Mutating an antibody Fv against a bacterial DUF433 domain-containing protein

An arginine in a loop was the most distinctive residue of the site on the target, a bacterial DUF433 domain-containing protein. Both chains of the starting antibody Fv met this residue, and they extended from it onto neighbouring loops and a helix. All structures and binding outcomes described here were computed, with no affinity measurement behind them.

The target sequence was: MNAPQPPVVTSSPDILGGTAVFAGTRVPVQTLMEYLEGGETIDDFLEGFPTVTREQVVAYLHANQQG

The starting design was: VH: EVQLVESGGGLVQPGGSLRLSCAASGFTLEDLYINWVRQAPGKGLEWVGEIISSDGYETTHYAESVKGRFTISRDDSKNSLYLQMNSLKTEDTAVYYCARLIVYDSLSDEHYGGTDPWGQGTTVTVSS VL: DIVMTQTPLSLSVTPGQPASISCKSSQSLRILKNIYALNWVLQKPGQSPQRLIYEASNRASGVPDRFSGSGSGTDFTLKISRVEAEDVGVYYCMQDLNLITFGQGTKLEIK

Modelled complex:
Amino acid sequence: MNAPQPPVVTSSPDILGGTAVFAGTRVPVQTLMEYLEGGETIDDFLEGFPTVTREQVVAYLHANQQG
Amino acid sequence: EVQLVESGGGLVQPGGSLRLSCAASGFTLEDLYINWVRQAPGKGLEWVGEIISSDGYETTHYAESVKGRFTISRDDSKNSLYLQMNSLKTEDTAVYYCARLIVYDSLSDEHYGGTDPWGQGTTVTVSS
Amino acid sequence: DIVMTQTPLSLSVTPGQPASISCKSSQSLRILKNIYALNWVLQKPGQSPQRLIYEASNRASGVPDRFSGSGSGTDFTLKISRVEAEDVGVYYCMQDLNLITFGQGTKLEIK
Repeated sequence: MNAPQPPVVTSSPDILGGTAVFAGTRVPVQTLMEYLEGGETIDDFLEGFPTVTREQVVAYLHANQQG
Repeated sequence: EVQLVESGGGLVQPGGSLRLSCAASGFTLEDLYINWVRQAPGKGLEWVGEIISSDGYETTHYAESVKGRFTISRDDSKNSLYLQMNSLKTEDTAVYYCARLIVYDSLSDEHYGGTDPWGQGTTVTVSS
Repeated sequence: DIVMTQTPLSLSVTPGQPASISCKSSQSLRILKNIYALNWVLQKPGQSPQRLIYEASNRASGVPDRFSGSGSGTDFTLKISRVEAEDVGVYYCMQDLNLITFGQGTKLEIK
């Protein structure tokens, strides 16, 4: 692949009809949203999904608010 | 059709090194979630590590038992993945498999579709 | 690490009778609402492992409908409604939520 800069979040046809995952992981960004909606904290999520970094979560949430 | 073939197994002394290969045929780039899994004689399956390759972004993760000693890498020119094993121990004796992980496929409604295909395995024996 | 615990570790079944294997995880395997990262893998004697069930309840292509998976959260079950001789082998549950871990395996034999 002639690689672009890796994003915080990436999409692939391999993932829920192109649903985004946190880059370098198999974890859907939608999983974060559903866990937060269910009352879990960001810290709870990161404990359960240690391949995702706090920086990725914060960047994703910030971008969603900007957009 | 995607097929995975492991090679490079053999007999090695403790402390030695060995490089295993996983050659893909019928390969599609969207299916580059590859795992190494091993099986010691008479024992169950044990995950060794993964390589996640998507959109030019590449990450590896390893089981604690091999972290710092094993490295997974990719060679696109040979359509192959490698498991470099250093500082080998007798407990590393096993059949080593590579397996593609199916993460999601919205067209077939697969969400974490498990491991398919698996290679035939290659045997590593670590013994004096 | 997510610990996967299978019971029983060995199962001897008369042909035509049902079989059931339990798999418990040390944490929830929920990916999304009603979607769980729990898989069943079969290793027949002398063969490589093969995919059997994914997302707790979906049969892989070519798997007979006598195999069914169920469960949620941390408790999952694989059932074979009528065991046949070709079903012998070792059954592993496998989580792929966070890295990958396997259960200990359940050896199915015909008695």

Residues were numbered sequentially along each chain, without an antibody numbering scheme, making the target's arginine Arg26. Binder residues are marked heavy or light. At each step, a script mutated the incumbent, the best design so far, and the variant was compared with it.

Carrying light isoleucine 31 to glutamate, the binder formed a predicted interaction weaker than the incumbent's. In CDR-L1, the isoleucine had rested against target Pro28 while its backbone hydrogen-bonded to target Thr31. The glutamate could not be placed reliably, but a charge would plausibly be ill suited to lie against a nonpolar proline ring.

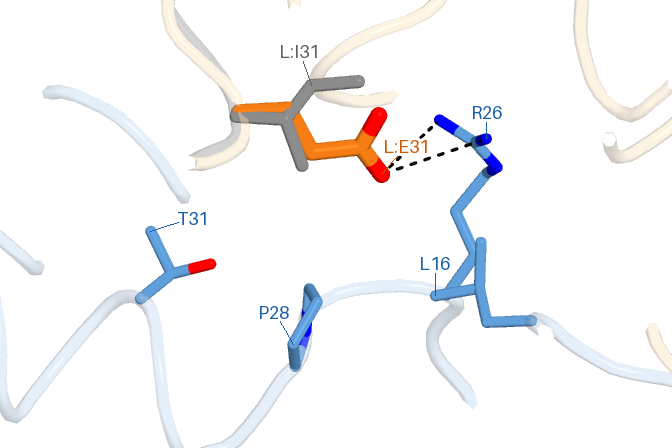
Light isoleucine 31 to glutamate, with the old side chain gray, the new one orange and target Leu16, Arg26, Pro28 and Thr31 blue. These views use one predicted model apiece and draw its polar contacts as dashes; the discussion ignores those that don't recur across predictions.

When light leucine 32 was mutated to asparagine, predicted binding went down sharply. This CDR-L1 leucine had lain against Gln30 in the target's helix, and the variant gave no dependable pose. Because asparagine is similar in size but polar, the loss suggested that hydrophobic character mattered here.

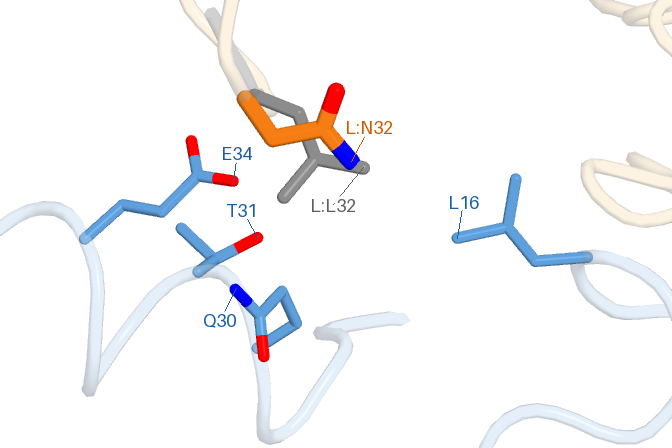
Light leucine 32 to asparagine, laid onto the earlier design's pose, with target Leu16, Gln30, Thr31 and Glu34.

For the light isoleucine 31 to valine variant, computed affinity held about steady, and isoleucine stayed. Valine preserved both the contact with target Pro28 and the backbone hydrogen bond to target Thr31. A slightly smaller branched hydrocarbon apparently served where glutamate had not.

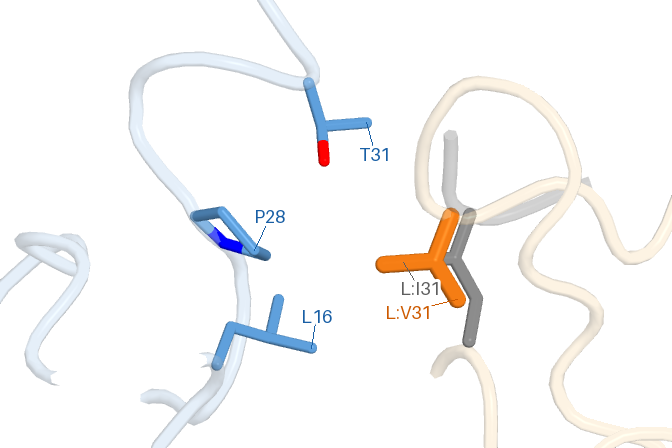
Light isoleucine 31 to valine, with target Leu16, Pro28 and Thr31.

The variant combining light leucine 32 to aspartate with light asparagine 98 to histidine was predicted to be a far worse binder than the incumbent. The original residues had touched target Gln30 and Pro50 respectively, and neither replacement could be positioned with confidence. The earlier asparagine result made loss of the leucine a likely cause, although the histidine in CDR-L3 may have contributed.

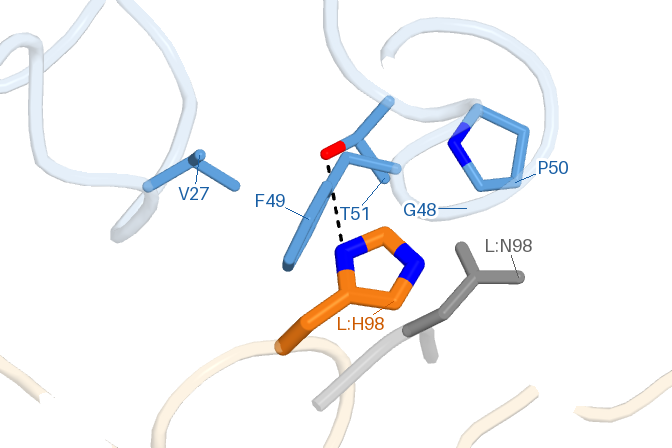
Light asparagine 98 to histidine, with target Val27, Phe49, Pro50 and Thr51.

Carrying heavy valine 103 to methionine and light asparagine 98 to aspartate, the binder formed a stronger predicted interaction and became the incumbent. The methionine, in CDR-H3, lay against target Arg26 as valine had. The aspartate kept the contact with target Pro50, added Val27, Phe49 and Thr51, and hydrogen-bonded to the threonine's backbone and side chain, both suitable donors for a carboxylate. The pose also shifted, parting light Ile31 from target Pro28. Neither mutation could be credited alone.

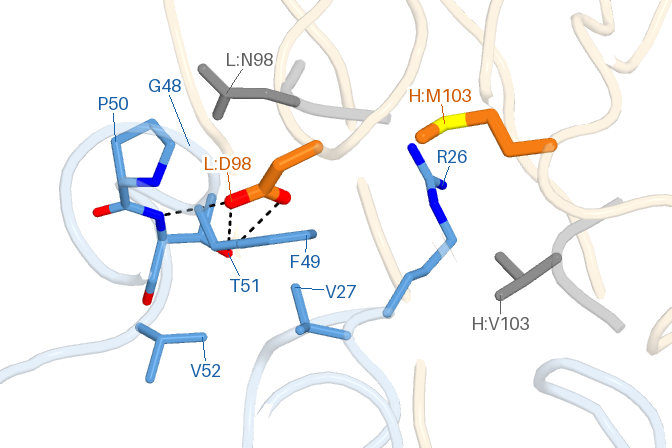
Light asparagine 98 to aspartate and heavy valine 103 to methionine, with target Arg26, Val27, Phe49, Pro50 and Thr51.

When heavy tyrosine 33 was mutated to isoleucine, modelled binding stayed roughly where it was, and tyrosine was retained. The ring, in CDR-H1, had touched target Ile15 and Arg26, whereas isoleucine reached only the arginine. Heavy Thr59 also lost a hydrogen bond to the backbone of target Gly24. Neither lost contact appeared essential.

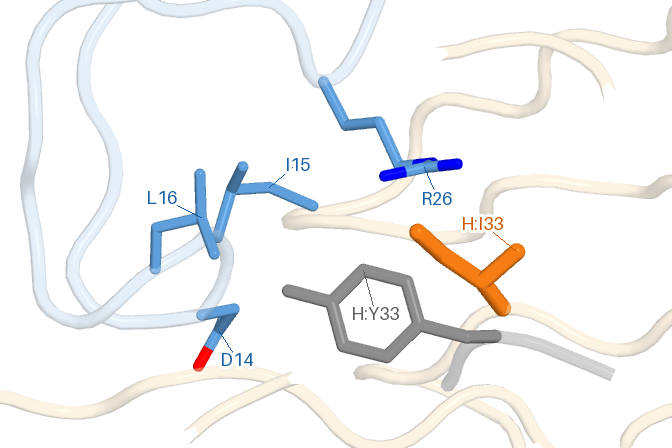
Heavy tyrosine 33 to isoleucine, with target Asp14, Ile15, Leu16 and Arg26.

For the variant with heavy aspartate 109 to serine and light leucine 99 to tyrosine, predicted affinity was essentially unchanged, and neither mutation was kept. The CDR-H3 aspartate had only grazed target Gly17, and serine made no lasting contact. In CDR-L3, leucine had covered target Pro50 and Thr51, while tyrosine met just the proline, so the larger ring seemed to add little.

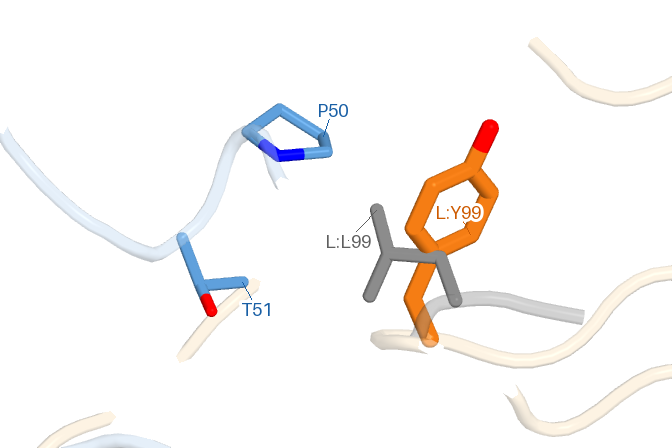
Light leucine 99 to tyrosine, with target Pro50 and Thr51.

The light leucine 97 to arginine variant was predicted to be a better binder than the incumbent, and replaced it. The CDR-L3 leucine had leaned on target Phe49. Arginine maintained that contact, touched target Gly48, and hydrogen-bonded to the glycine's backbone and to target Tyr35. Its aliphatic stem probably stood in for leucine while its tip supplied donors that leucine lacked. Elsewhere, heavy Met103 gained packing and a backbone hydrogen bond with target Leu16, and light Ile31 returned to target Pro28.

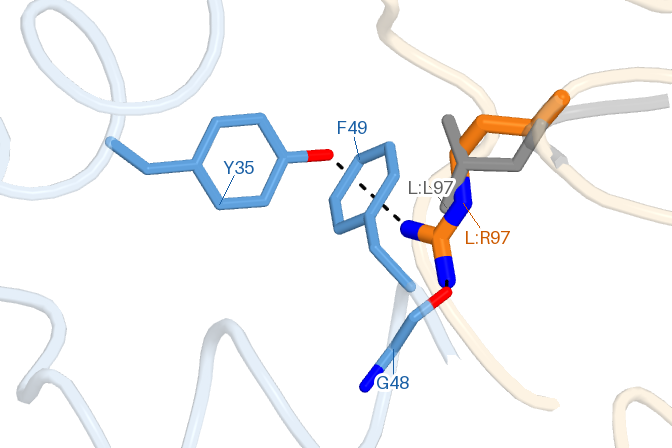
Light leucine 97 to arginine, with target Tyr35, Gly48 and Phe49.

Carrying heavy isoleucine 52 to phenylalanine, the binder formed a modelled interaction that roughly matched that of the incumbent, which stood. This CDR-H2 position exchanged a contact with target Thr25 for one with target Ile15, apparently an even trade.

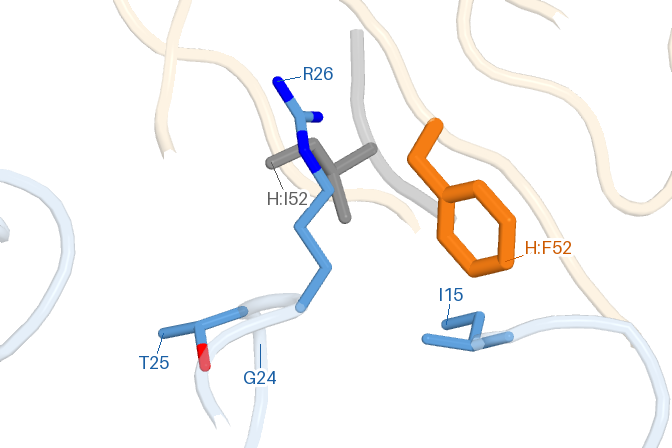
Heavy isoleucine 52 to phenylalanine, with target Ile15, Gly24, Thr25 and Arg26.

When light arginine 30 was mutated to histidine and light aspartate 98 to tyrosine, predicted binding went down. Histidine engaged target Tyr35 more extensively from CDR-L1 but gave up the arginine's salt bridge with target Glu34. The new tyrosine touched only target Pro50, without the aspartate's hydrogen bonds to target Thr51. Either polar loss could have accounted for the decline.

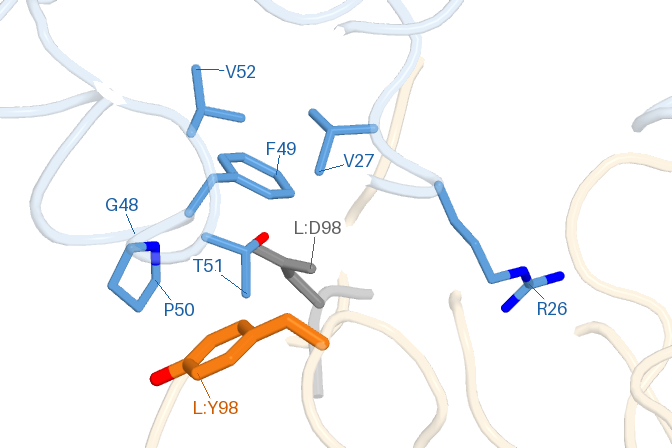
Light aspartate 98 to tyrosine, with target Val27, Phe49, Pro50 and Thr51.

For the variant with heavy tyrosine 57 to methionine and light aspartate 98 to lysine, computed affinity declined. The CDR-H2 tyrosine had spanned target Pro6, Pro7 and Thr10, of which methionine retained only Pro7. Lysine left target Thr51 for the backbone of Gly48, while its own backbone bonded to target Arg26. Light Arg97 lost its packing against that glycine, so the adjacent positive side chains may have competed, though the two mutations were not separated.

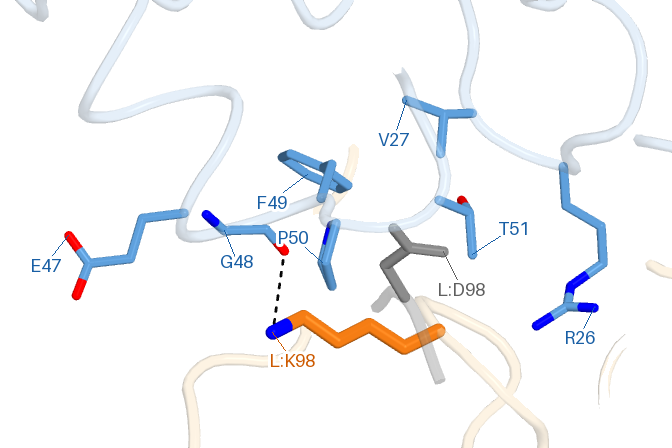
Light aspartate 98 to lysine, with target Arg26, Gly48, Phe49, Pro50 and Thr51.

The light aspartate 96 to leucine variant was computed to be a better binder and became the incumbent. The backbone of this CDR-L3 aspartate had hydrogen-bonded to target Arg26, which leucine merely brushed, so the local contacts did not explain the gain. The benefit may have been indirect, since heavy Leu32 now met target Pro13 and heavy Tyr33 met target Ser12 and Thr25, although some packing was lost elsewhere.

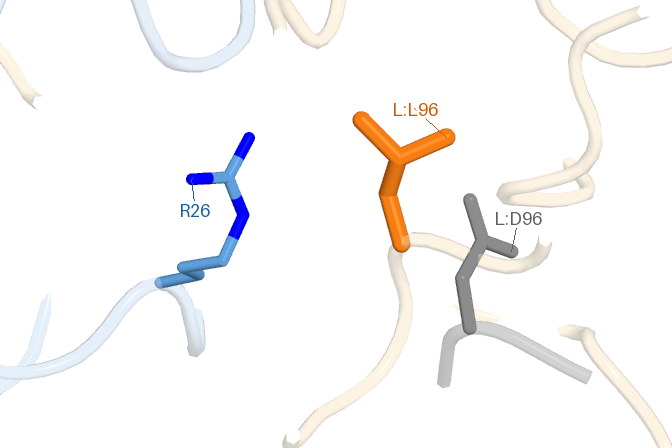
Light aspartate 96 to leucine, with target Arg26.

Carrying heavy isoleucine 52 to phenylalanine in this new background, the binder formed a predicted interaction about equal to the incumbent's, and isoleucine again stayed. Here isoleucine lay against target Gly24, and the ring reached Thr10 as well. Contacts gained nearby may have been offset by the loss of the backbone hydrogen bond from heavy Tyr33 to target Asp14.

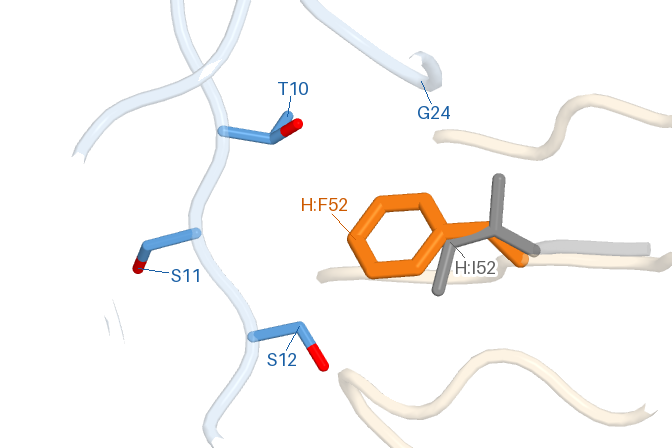
Heavy isoleucine 52 to phenylalanine, with target Thr10, Ser11, Ser12 and Gly24.

When heavy tyrosine 33 was mutated to asparagine and light aspartate 98 to methionine, modelled binding fell steeply. Asparagine hydrogen-bonded to target Ser12 and touched Asp14, but lacked the tyrosine's broad packing across target Ser12, Ile15, Thr25 and Arg26. Methionine met only target Pro50, with no bonds to Thr51, and heavy Met103 lost its backbone pairing with target Leu16. Disturbing both chains at once may explain the size of the fall.

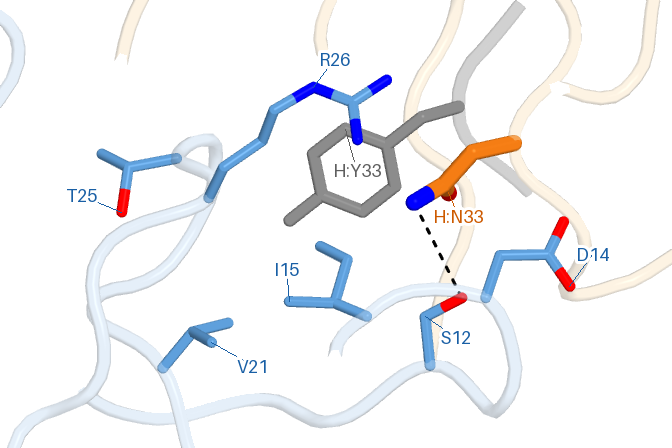
Heavy tyrosine 33 to asparagine, with target Ser12, Asp14, Ile15, Thr25 and Arg26.

For the heavy glycine 56 to aspartate variant, predicted affinity scarcely moved, and glycine remained. Neither residue at this CDR-H2 position made persistent contact with the target, so the added charge presumably had little to act on.

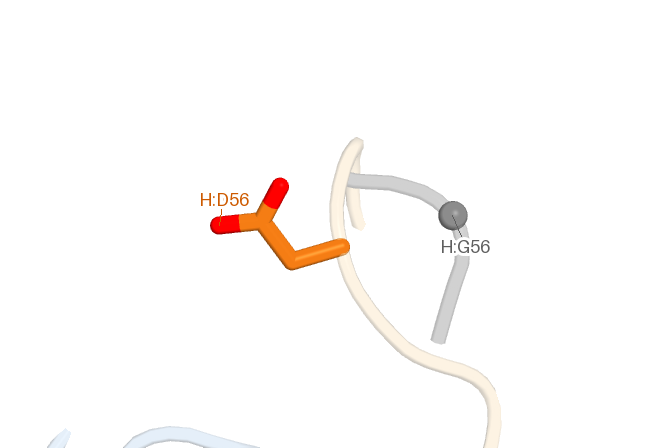
Heavy glycine 56 to aspartate, with no target residue near enough to be drawn.

The variant combining heavy aspartate 105 to glycine with light leucine 32 to proline was predicted to be a much worse binder than the incumbent. Glycine gave up a CDR-H3 contact with target Leu16. Proline still touched target Gln30 and Thr31 but exchanged Glu34 for Pro28, and the flanking light Ile31 and Lys33 lost their backbone hydrogen bonds to the target's helix. Its rigid ring may have distorted CDR-L1, although the glycine's share remained unknown.

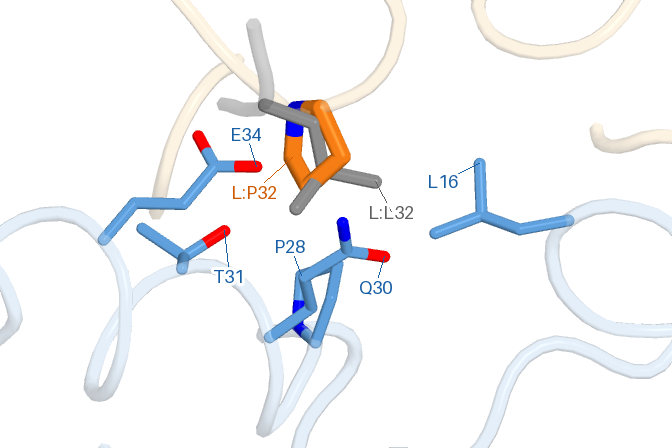
Light leucine 32 to proline, with target Pro28, Gln30, Thr31 and Glu34.

Carrying heavy tyrosine 33 to methionine, the binder formed a computed interaction on a par with that of the incumbent, which was retained. Methionine lay across target Ser12, Ile15 and Arg26 without the tyrosine's hydrogen bonds to target Asp14 and Thr25. Together with the isoleucine result, this suggested that nonpolar bulk mattered more here than hydrogen bonding.

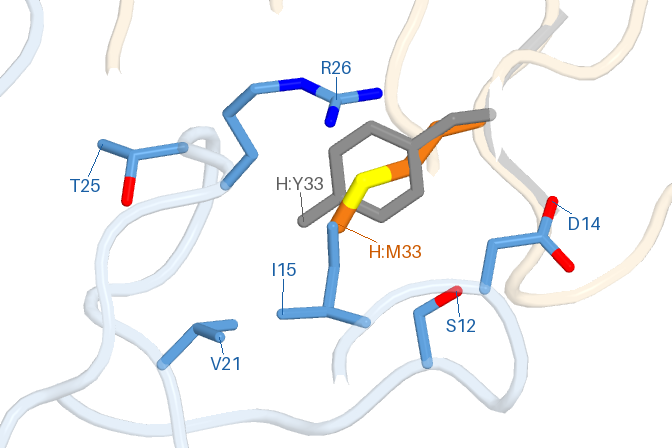
Heavy tyrosine 33 to methionine, with target Ser12, Asp14, Ile15, Thr25 and Arg26.

The best design overall carried heavy valine 103 to methionine, light aspartate 96 to leucine, light leucine 97 to arginine and light asparagine 98 to aspartate. It was predicted to bind far better than the starting design, through a confidently modelled interface.

Its sequence was: VH: EVQLVESGGGLVQPGGSLRLSCAASGFTLEDLYINWVRQAPGKGLEWVGEIISSDGYETTHYAESVKGRFTISRDDSKNSLYLQMNSLKTEDTAVYYCARLIMYDSLSDEHYGGTDPWGQGTTVTVSS VL: DIVMTQTPLSLSVTPGQPASISCKSSQSLRILKNIYALNWVLQKPGQSPQRLIYEASNRASGVPDRFSGSGSGTDFTLKISRVEAEDVGVYYCMQLRDLITFGQGTKLEIK

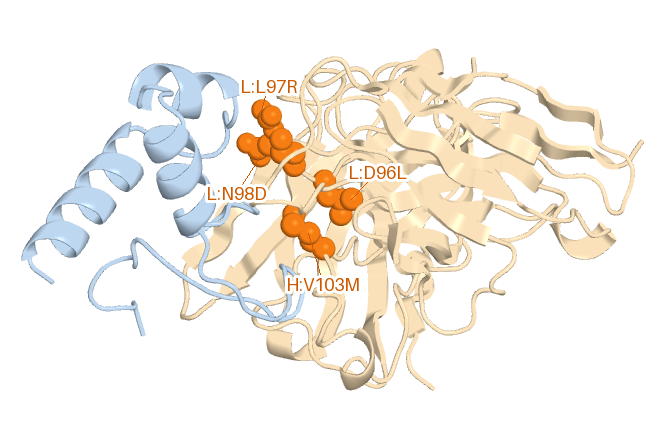
The whole final complex, with the target pale blue, the binder pale orange and the side chains that differ from the start as orange spheres.

Along the target's helix, the predictions favored a branched hydrophobic residue at light 31 and leucine at light 32, with the surrounding backbone hydrogen bonds intact and light Arg30 paired with target Glu34. Against target Gly48 to Thr51, they favored arginine at light 97, which combined packing with hydrogen bonding, and aspartate at light 98, although that position was never mutated alone. Leucine was preferred to aspartate at light 96 despite little direct contact.

On the heavy chain, the favored design paired Glu50 with target Arg26 and Arg100 with target Asp14, and laid Met103 along target Asp14 to Leu16, though none of these was tested in isolation. Heavy 33 accepted tyrosine, isoleucine or methionine, while extra bulk at heavy 52 or charge at heavy 56 brought no predicted gain. The predictions argued most directly against glutamate at light 31 and a polar residue at light 32. Less certainly, because the mutations came in pairs, they also disfavored proline at light 32, a small polar residue at heavy 33, and any of the larger replacements tried for the aspartate at light 98.